Mutations in a helical minibinder against a Gordonia ankyrin repeat protein

The target is an ankyrin repeat domain-containing protein from Gordonia, possibly just one domain of it. Ankyrin repeats are stacked helical units that often serve as protein-binding surfaces.

Target sequence: MNRDELHYAALENDIAQLAKLLEAGTDPNVRDKADWAPLHFAAQDNSFDTAQALVQAGADVNARNDHGNVPLWVAIMKGARRGETYVPMIKLLQEAGTDLQAPNNSGNNIVKMLGNVAWGNPDIMALFKDELPAS

Everything here, structures and binding effects alike, is computed; nothing has been measured in a lab.

The site mixes aromatic and greasy residues (Tyr8, Leu11, Trp36, Phe41, Trp73, Val74, Met77, Met113, Val117) with charged ones (Glu12, Asp66, Lys78, Arg81, Lys112) and a polar patch of loop residues (Asn69, Asn104, Ser106, Asn108). The binder is a 94-residue minibinder.

Starting binder: PDPNDPDDPTSPAGKRLQRRQAADLDRQLLTIEMLITNLVQNPNYIRLLIQIVARVGPGSPEGRQAIRDRRRTVRAMVDTTAALAREIREFAAA

In silico complex, binder last:
Amino acid sequence: MNRDELHYAALENDIAQLAKLLEAGTDPNVRDKADWAPLHFAAQDNSFDTAQALVQAGADVNARNDHGNVPLWVAIMKGARRGETYVPMIKLLQEAGTDLQAPNNSGNNIVKMLGNVAWGNPDIMALFKDELPAS
Amino acid sequence: PDPNDPDDPTSPAGKRLQRRQAADLDRQLLTIEMLITNLVQNPNYIRLLIQIVARVGPGSPEGRQAIRDRRRTVRAMVDTTAALAREIREFAAA
């Protein structure tokens, strides 16, 4: 009864295992004990292929963990020191409909977080078009 | 050697278990980084900093230094936590 199997498939970029679990009826929005969804795990490790598959399977890009942080928050924190490596993950989550202004449990949102991340990586800040998605 | 023995750290199953354990620790460190970031933007923390600076004056040498010192400390904590998380991931992948 390991309800975290989808989370670890997401983390490890294991497309074959992810597909197997989804075909067996596993909810792409299952939560672990800290309310992390599989999409949070994929964001943690920059596992783009499983993140894309989760979004296509109906994963909630606005899933809030136990601190109210969405998967995009995790991707930005992990990408802050890694330059352009996280750009595809960040764009995937942004384009899939992450609400950049929804506050976490501390009252902060992605827009406010970007100001703090600029201390560590201006290249990440430059990749956000003034906090507005291109439509 | 049994490739499916998770207690053997040299087996494929053992290496997969070690990677998952390292990722679990990395998630705890990332949570600490997220809490530090939220603390910097917490209105009560900002209000306290403003009150301290108001007592000594923001334009005073002490006021300017206090603001710089707190910003440097928060940035250093975020940088250090991120660096530790990277090293744990690299260790688990080895």

Its first helix makes the modelled contacts. Arg19, Arg20, Ala23, Asp24 and Arg27 sit near target Tyr8, Leu11, Glu12, Phe41 and Gln44; Met34 lies among Trp36, Asn69, Trp73 and Met77; Asn38 reaches the polar loops. Each mutant below is built on the working design of the moment.

The first mutant is aspartate 26 to leucine, on helix 1. Asp26 hydrogen-bonds target Gln44 and pairs with Lys78, though it also sits near the like-charged Asp45. If this mutation goes ahead, the working design is expected to remain the better binder, so it stays. The mutant's modelled pose is too uncertain to read contacts from. A likely reason is that leucine can't replace a charge partner for Lys78.

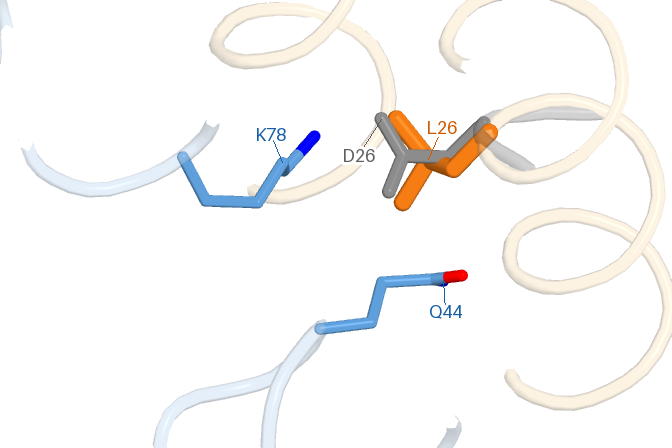
Aspartate 26 to leucine, with target Gln44 and Lys78; the old side chain is gray, the new one orange and the target's residues blue. In every panel, a dashed line is a polar contact in that particular model; the discussion ignores those that don't recur across predictions.

Next come asparagine 38 to aspartate and glutamine 51 to glutamate, both on helix 1. Asn38 hydrogen-bonds target Asn104 and Asn108 and rests against Ser106; Gln51 has no steady contact. Here's my read on the pair: probably a gain in affinity, and a large one. It becomes the working design. Asp38 keeps those contacts and adds a hydrogen bond to Ser106, while Met34 loses touch with Asn69. The extra polar contact may help, but the mutations aren't separated, and Glu51 still touches nothing.

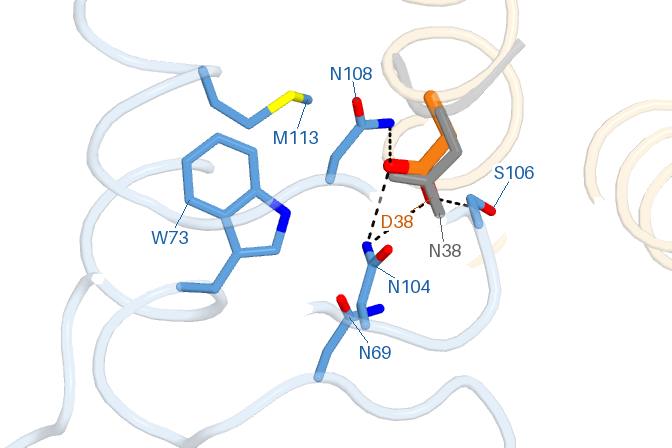
Asparagine 38 to aspartate, with target Asn69, Trp73, Asn104, Ser106, Asn108 and Met113.

The next mutant carries arginine 27 to glutamine, methionine 34 to glutamine and leucine 35 to proline. Arg27 lies against target Trp36, Phe41 and Gln44, with a hydrogen bond to Gln44; Met34 sits among Trp36, Trp73, Val74 and Met77; Leu35 meets His67. In terms of binding the target, this presumably makes the binder far inferior to the working design, which is kept. No reliable pose comes out, so there are no new contacts to compare. Proline tends to break helices, which could account for much of it, but the three mutations can't be told apart.

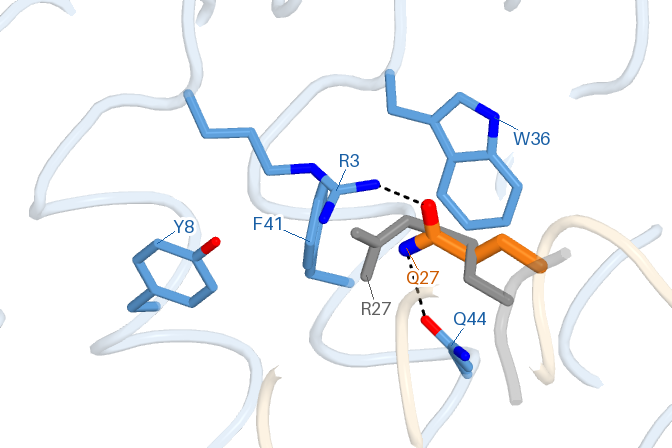
Arginine 27 to glutamine, with target Arg3, Tyr8, Trp36, Phe41 and Gln44.

Then methionine 34 to glutamine again, now with threonine 37 to proline and arginine 86 to lysine. Met34 has the contacts just described, Thr37 rests on target Met77, and Arg86, on helix 2, only grazes His67. Status of this mutant: predicted affinity heavily diminished, and the working design stands. Gln34 hydrogen-bonds Asn69 but keeps only Trp73 of its old neighbors, while Pro37 and Lys86 touch nothing steadily. The whole pose shifts, and Asp38 loses Asn104 and Ser106. A proline within the helix is again a plausible culprit, though not an isolated one.

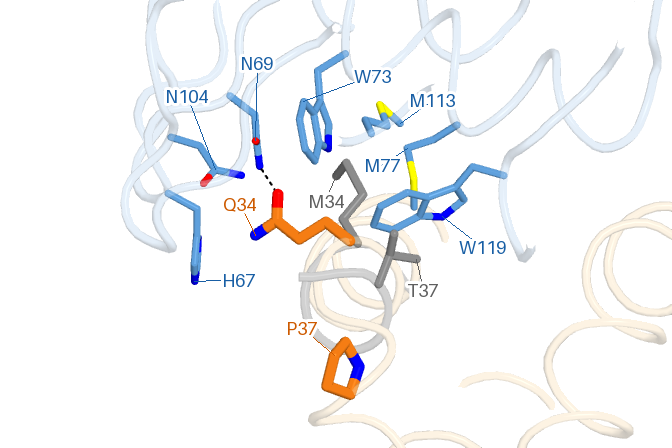
Methionine 34 to glutamine and threonine 37 to proline, with target His67, Asn69, Trp73, Met77, Asn104, Met113 and Trp119.

Now a mutant with arginine 20 to tyrosine, glutamine 41 to isoleucine and threonine 80 to isoleucine. Arg20 leans on target Tyr8 and pairs with Glu12; Gln41 touches Asn116; Thr80, on helix 2, hydrogen-bonds Ser106. Classification: affinity-enhancing, by prediction, and this is the new working design. Ile41 now meets Trp73, Asn108, Lys112, Met113 and Val117. Tyr20 keeps Tyr8 and hydrogen-bonds Glu12, and Ile80 rests on Ser106. Elsewhere, Asn44 gains a hydrogen bond to the backbone of Asn116, while Arg27 lets go of Gln44. Greasy Ile41 suits its largely greasy surroundings, but the gain belongs to the set.

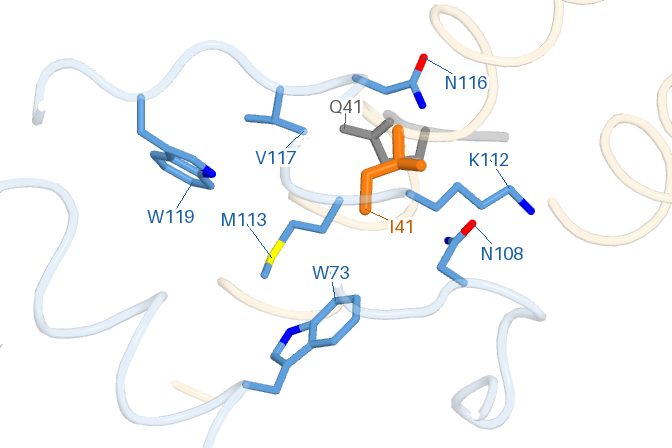
Glutamine 41 to isoleucine, with target Trp73, Asn108, Lys112, Met113, Asn116, Val117 and Trp119.

The next mutant has glutamate 33 to leucine, tyrosine 45 to valine and alanine 76 to lysine. Glu33 has slight contact with target Met77, Tyr45 covers Lys112 and Asn116, and Ala76, on helix 2, just reaches Ser106. If these go ahead, the working design should outperform the mutant by a wide margin, so it carries on. Val45 reaches nothing steadily, Ile41 loses Trp73, and positions 33 and 76 keep their slight contacts. Valine is probably too small to replace tyrosine here, though the other two mutations may matter as well.

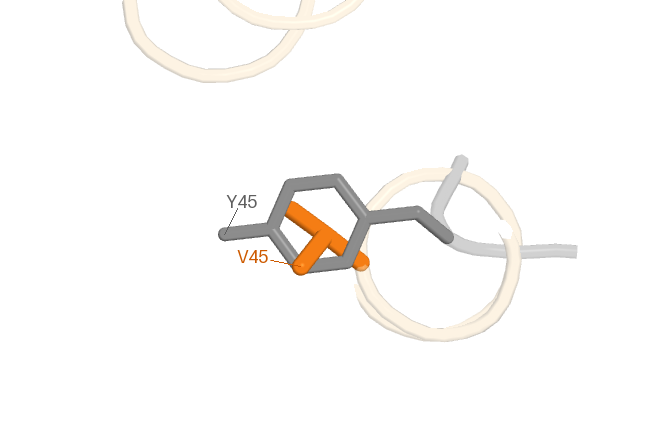
Tyrosine 45 to valine, with the old binder laid onto the new pose; no target residue is close enough to be drawn.

Next, arginine 27 to isoleucine with isoleucine 41 to leucine. Arg27 currently covers target Trp36 and Phe41, and Ile41 has the five neighbors listed above. My read: probably a large loss in affinity, so neither mutation is kept. Ile27 still covers Trp36 and Phe41 and also touches Gln44, but Leu41 loses Trp73, Lys112 and Val117. Ala23's backbone hydrogen bond to Gln44 and Asn44's bond to the backbone of Asn116 go too. Leucine's different branching may fit this spot less well, but the loss is shared between two mutations.

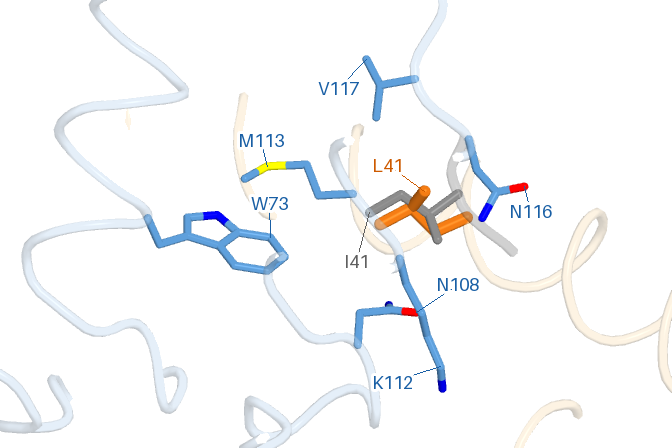
Isoleucine 41 to leucine, with target Trp73, Asn108, Lys112, Met113, Asn116 and Val117.

The next mutant is a single mutation, tyrosine 20 to arginine, which restores the starting residue. Tyr20 rests on target Tyr8 and Glu12 and hydrogen-bonds Glu12. In terms of binding the target, this presumably makes the binder superior to the working design, and it takes over that role. Arg20 stays against Tyr8 and forms a salt bridge with Glu12, which Arg19 gives up. Arg27 also regains its contact and hydrogen bond with Gln44. Opposite charge facing Glu12 is the simplest explanation.

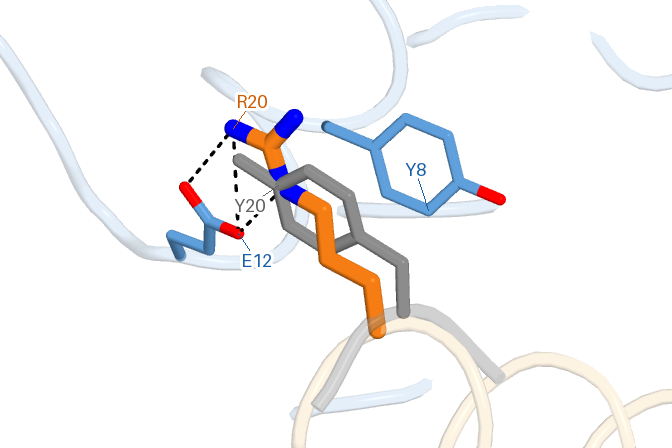
Tyrosine 20 to arginine, with target Tyr8 and Glu12.

Then valine 53 to alanine, on helix 1, with arginine 72 to glutamate, on helix 2. Neither old residue has a steady contact with the target. Status: predicted affinity diminished, and the working design is unchanged. The new residues touch nothing either, so the contacts don't explain the drop.

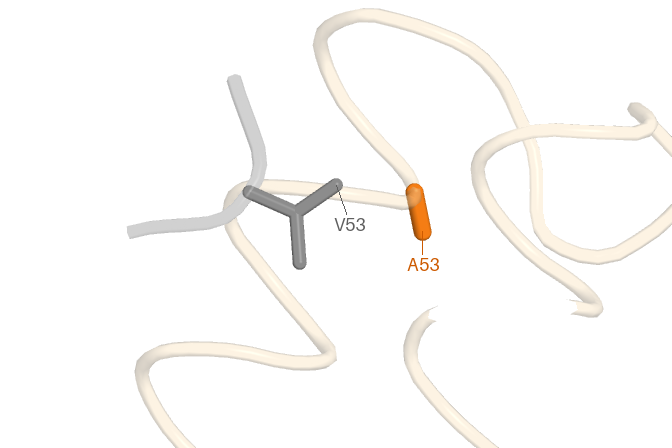
Valine 53 to alanine, with the old binder laid onto the new pose; no target residue is close enough to be drawn.

The next mutant combines arginine 27 to tyrosine, threonine 37 to tyrosine and valine 40 to threonine. Arg27 covers target Trp36, Phe41 and Gln44 and hydrogen-bonds Gln44; Thr37 touches Met77 and Met113; Val40 brushes Asn116 and Val117. Classification: affinity-reducing, as predicted, so the working design is retained. Tyr37 actually gains contacts, with Asn116 and Trp119 among them, and Thr40 hydrogen-bonds Asn116. But Tyr27 loses Gln44, and Asp24 loses its hydrogen bond to Tyr8. Those polar losses may outweigh the added surface.

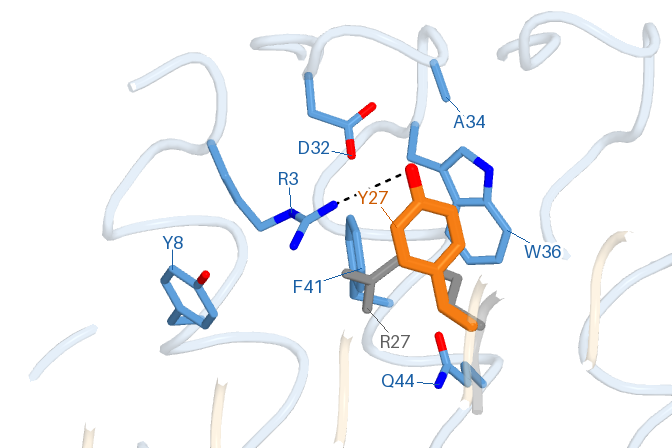
Arginine 27 to tyrosine, with target Arg3, Tyr8, Asp32, Ala34, Trp36, Phe41 and Gln44.

Now arginine 20 to valine, threonine 31 to glutamate and glutamate 87 to aspartate. Arg20 has its Tyr8 contact and Glu12 salt bridge; Thr31 lightly meets target Trp36 and His67; Glu87, on helix 2, hydrogen-bonds and covers His67 close to Asp66. If this mutant goes ahead, the working design is expected to be much the better binder, and it stays. Val20 keeps only Tyr8. Glu31 hydrogen-bonds Trp36 but sits near Asp66, and Asp87 keeps just the hydrogen bond to His67. Lost charge pairing at 20 and repulsion at 31 are both plausible causes.

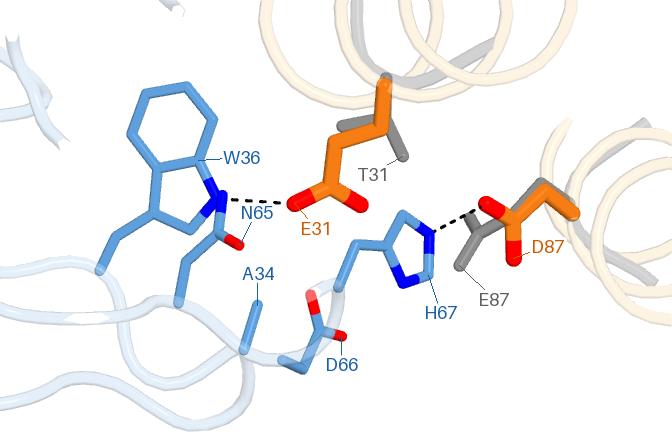
Threonine 31 to glutamate and glutamate 87 to aspartate, with target Ala34, Trp36, Asn65, Asp66 and His67.

Next, leucine 48 to serine with arginine 72 to glutamate. Neither old residue steadily touches the target. Here's my read: probably no real difference, and the working design is kept. The new residues make no contact, which fits. Since Glu72 is tolerated here, alanine 53 looks the likelier problem in the earlier pair, though that's only a hint.

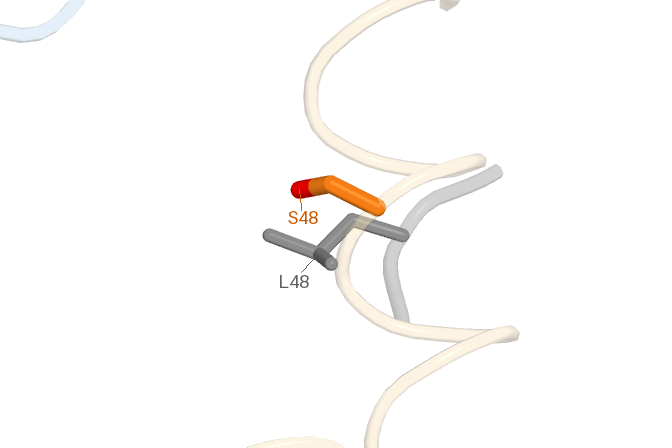
Leucine 48 to serine; no target residue is close enough to be drawn.

Then serine 11 to aspartate, in a loop, with alanine 85 to arginine, on helix 2. Both old residues are clear of the target. In terms of binding, this presumably leaves the binder on par with the working design, which isn't replaced. Neither new side chain reaches the target, consistent with little change.

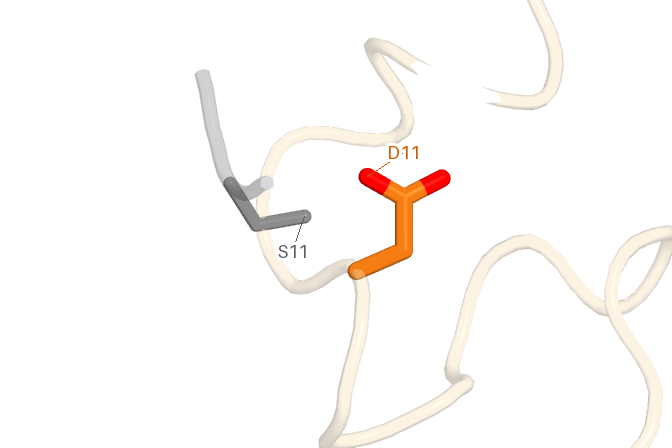
Serine 11 to aspartate, with the old binder laid onto the new pose; no target residue is close enough to be drawn.

The next mutant is arginine 27 to phenylalanine alone. Arg27 has its contacts with target Trp36, Phe41 and Gln44, including the Gln44 hydrogen bond. Status: predicted affinity diminished, so arginine stays. Phe27 touches Met1, Trp36 and Phe41 but loses Gln44; Asp24 drops its bond to Tyr8, and Met34 drops Trp36. Phenylalanine keeps the aromatic contact but can't make arginine's polar one, which is probably the cost.

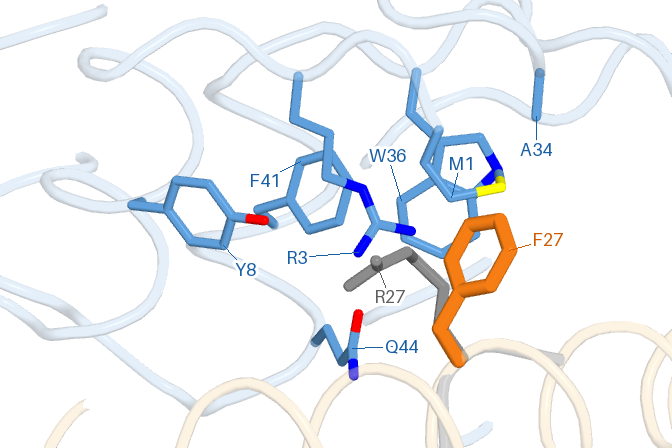
Arginine 27 to phenylalanine, with target Met1, Arg3, Tyr8, Ala34, Trp36, Phe41 and Gln44.

Next, arginine 20 to lysine, leucine 30 to methionine and glutamate 33 to aspartate. Arg20 pairs with target Glu12 beside Tyr8, Leu30 lies on Lys78, and Glu33 now forms a salt bridge with Arg81. Classification: strongly affinity-reducing, again a prediction, and the working design holds. Met30 picks up Trp36, Val74 and Met77, yet Lys20 and Asp33 both lose their salt bridges, and Arg27 loses Gln44. The missing charge pairs are the likeliest reason.

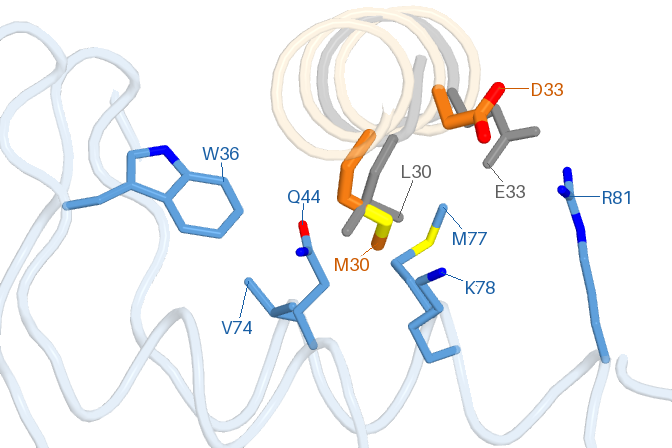
Leucine 30 to methionine and glutamate 33 to aspartate, with target Trp36, Gln44, Val74, Met77, Lys78 and Arg81.

Then arginine 20 to lysine again, with alanine 23 to valine and isoleucine 41 to arginine. Arg20 is as before; Ala23 touches target Leu11 and makes a backbone hydrogen bond to Gln44; Ile41 sits among Trp73, Asn108, Met113 and Val117. If these go ahead, the working design should again be far the better binder, so none is kept. Lys20 lacks the Glu12 salt bridge, Val23 loses the backbone bond, and Arg41 swaps Trp73 and Val117 for Lys112 and Asn116. A positive charge beside Lys112 is an obvious suspect, but it isn't isolated.

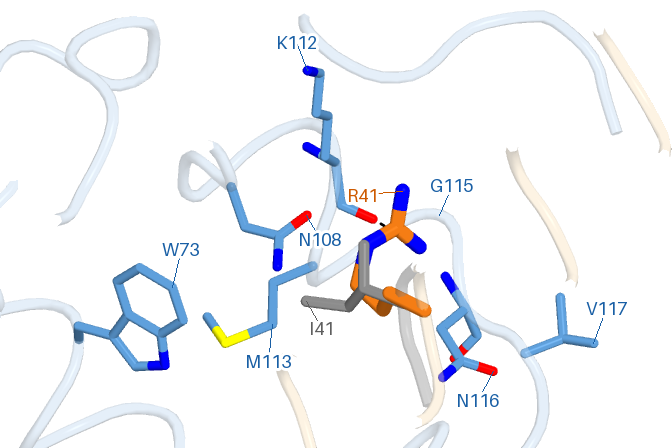
Isoleucine 41 to arginine, with target Trp73, Asn108, Lys112, Met113, Gly115, Asn116 and Val117.

The best design overall is therefore the one set by tyrosine 20 to arginine. It differs from the start by Asp38, Ile41, Glu51 and Ile80, and is predicted to bind far better.

Final binder: PDPNDPDDPTSPAGKRLQRRQAADLDRQLLTIEMLITDLVINPNYIRLLIEIVARVGPGSPEGRQAIRDRRRTVRAMVDITAALAREIREFAAA

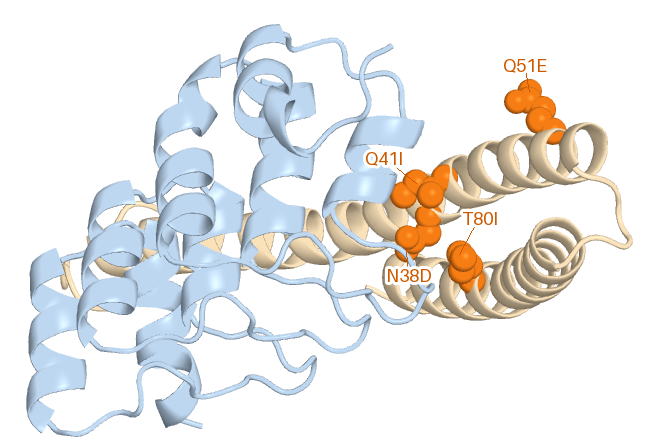
The whole final complex, target pale blue and binder pale orange, with the side chains that differ from the start as orange spheres.

So what does this target want from a binder? The predictions favor one helix carrying most of the interface, with charge at specific points. Position 20 wants arginine, against Tyr8 and Glu12: it beats tyrosine directly, while lysine and valine appear only in losing groups. Position 27 also wants arginine, which covers Trp36 and Phe41 and still bonds Gln44; phenylalanine alone does worse, and glutamine, isoleucine and tyrosine fare no better in company. Keep the acid at 26 for Lys78 and Gln44, and probably glutamate at 33 for Arg81.

Position 38 appears to want aspartate facing Asn104, Ser106 and Asn108, and position 41 isoleucine near Trp73, Met113 and Val117, though both arrived alongside other mutations. Met34 and Tyr45 look worth keeping for their greasy or aromatic bulk, with the same caveat. Avoid proline inside the helix, extra negative charge near Asp66 and positive charge near Lys112; all three are suspects rather than proven faults. Don't count contacts alone, since several losing mutants gain some. And don't assume that positions away from the target are free to change: some swaps there look neutral, but the pair with alanine 53 doesn't.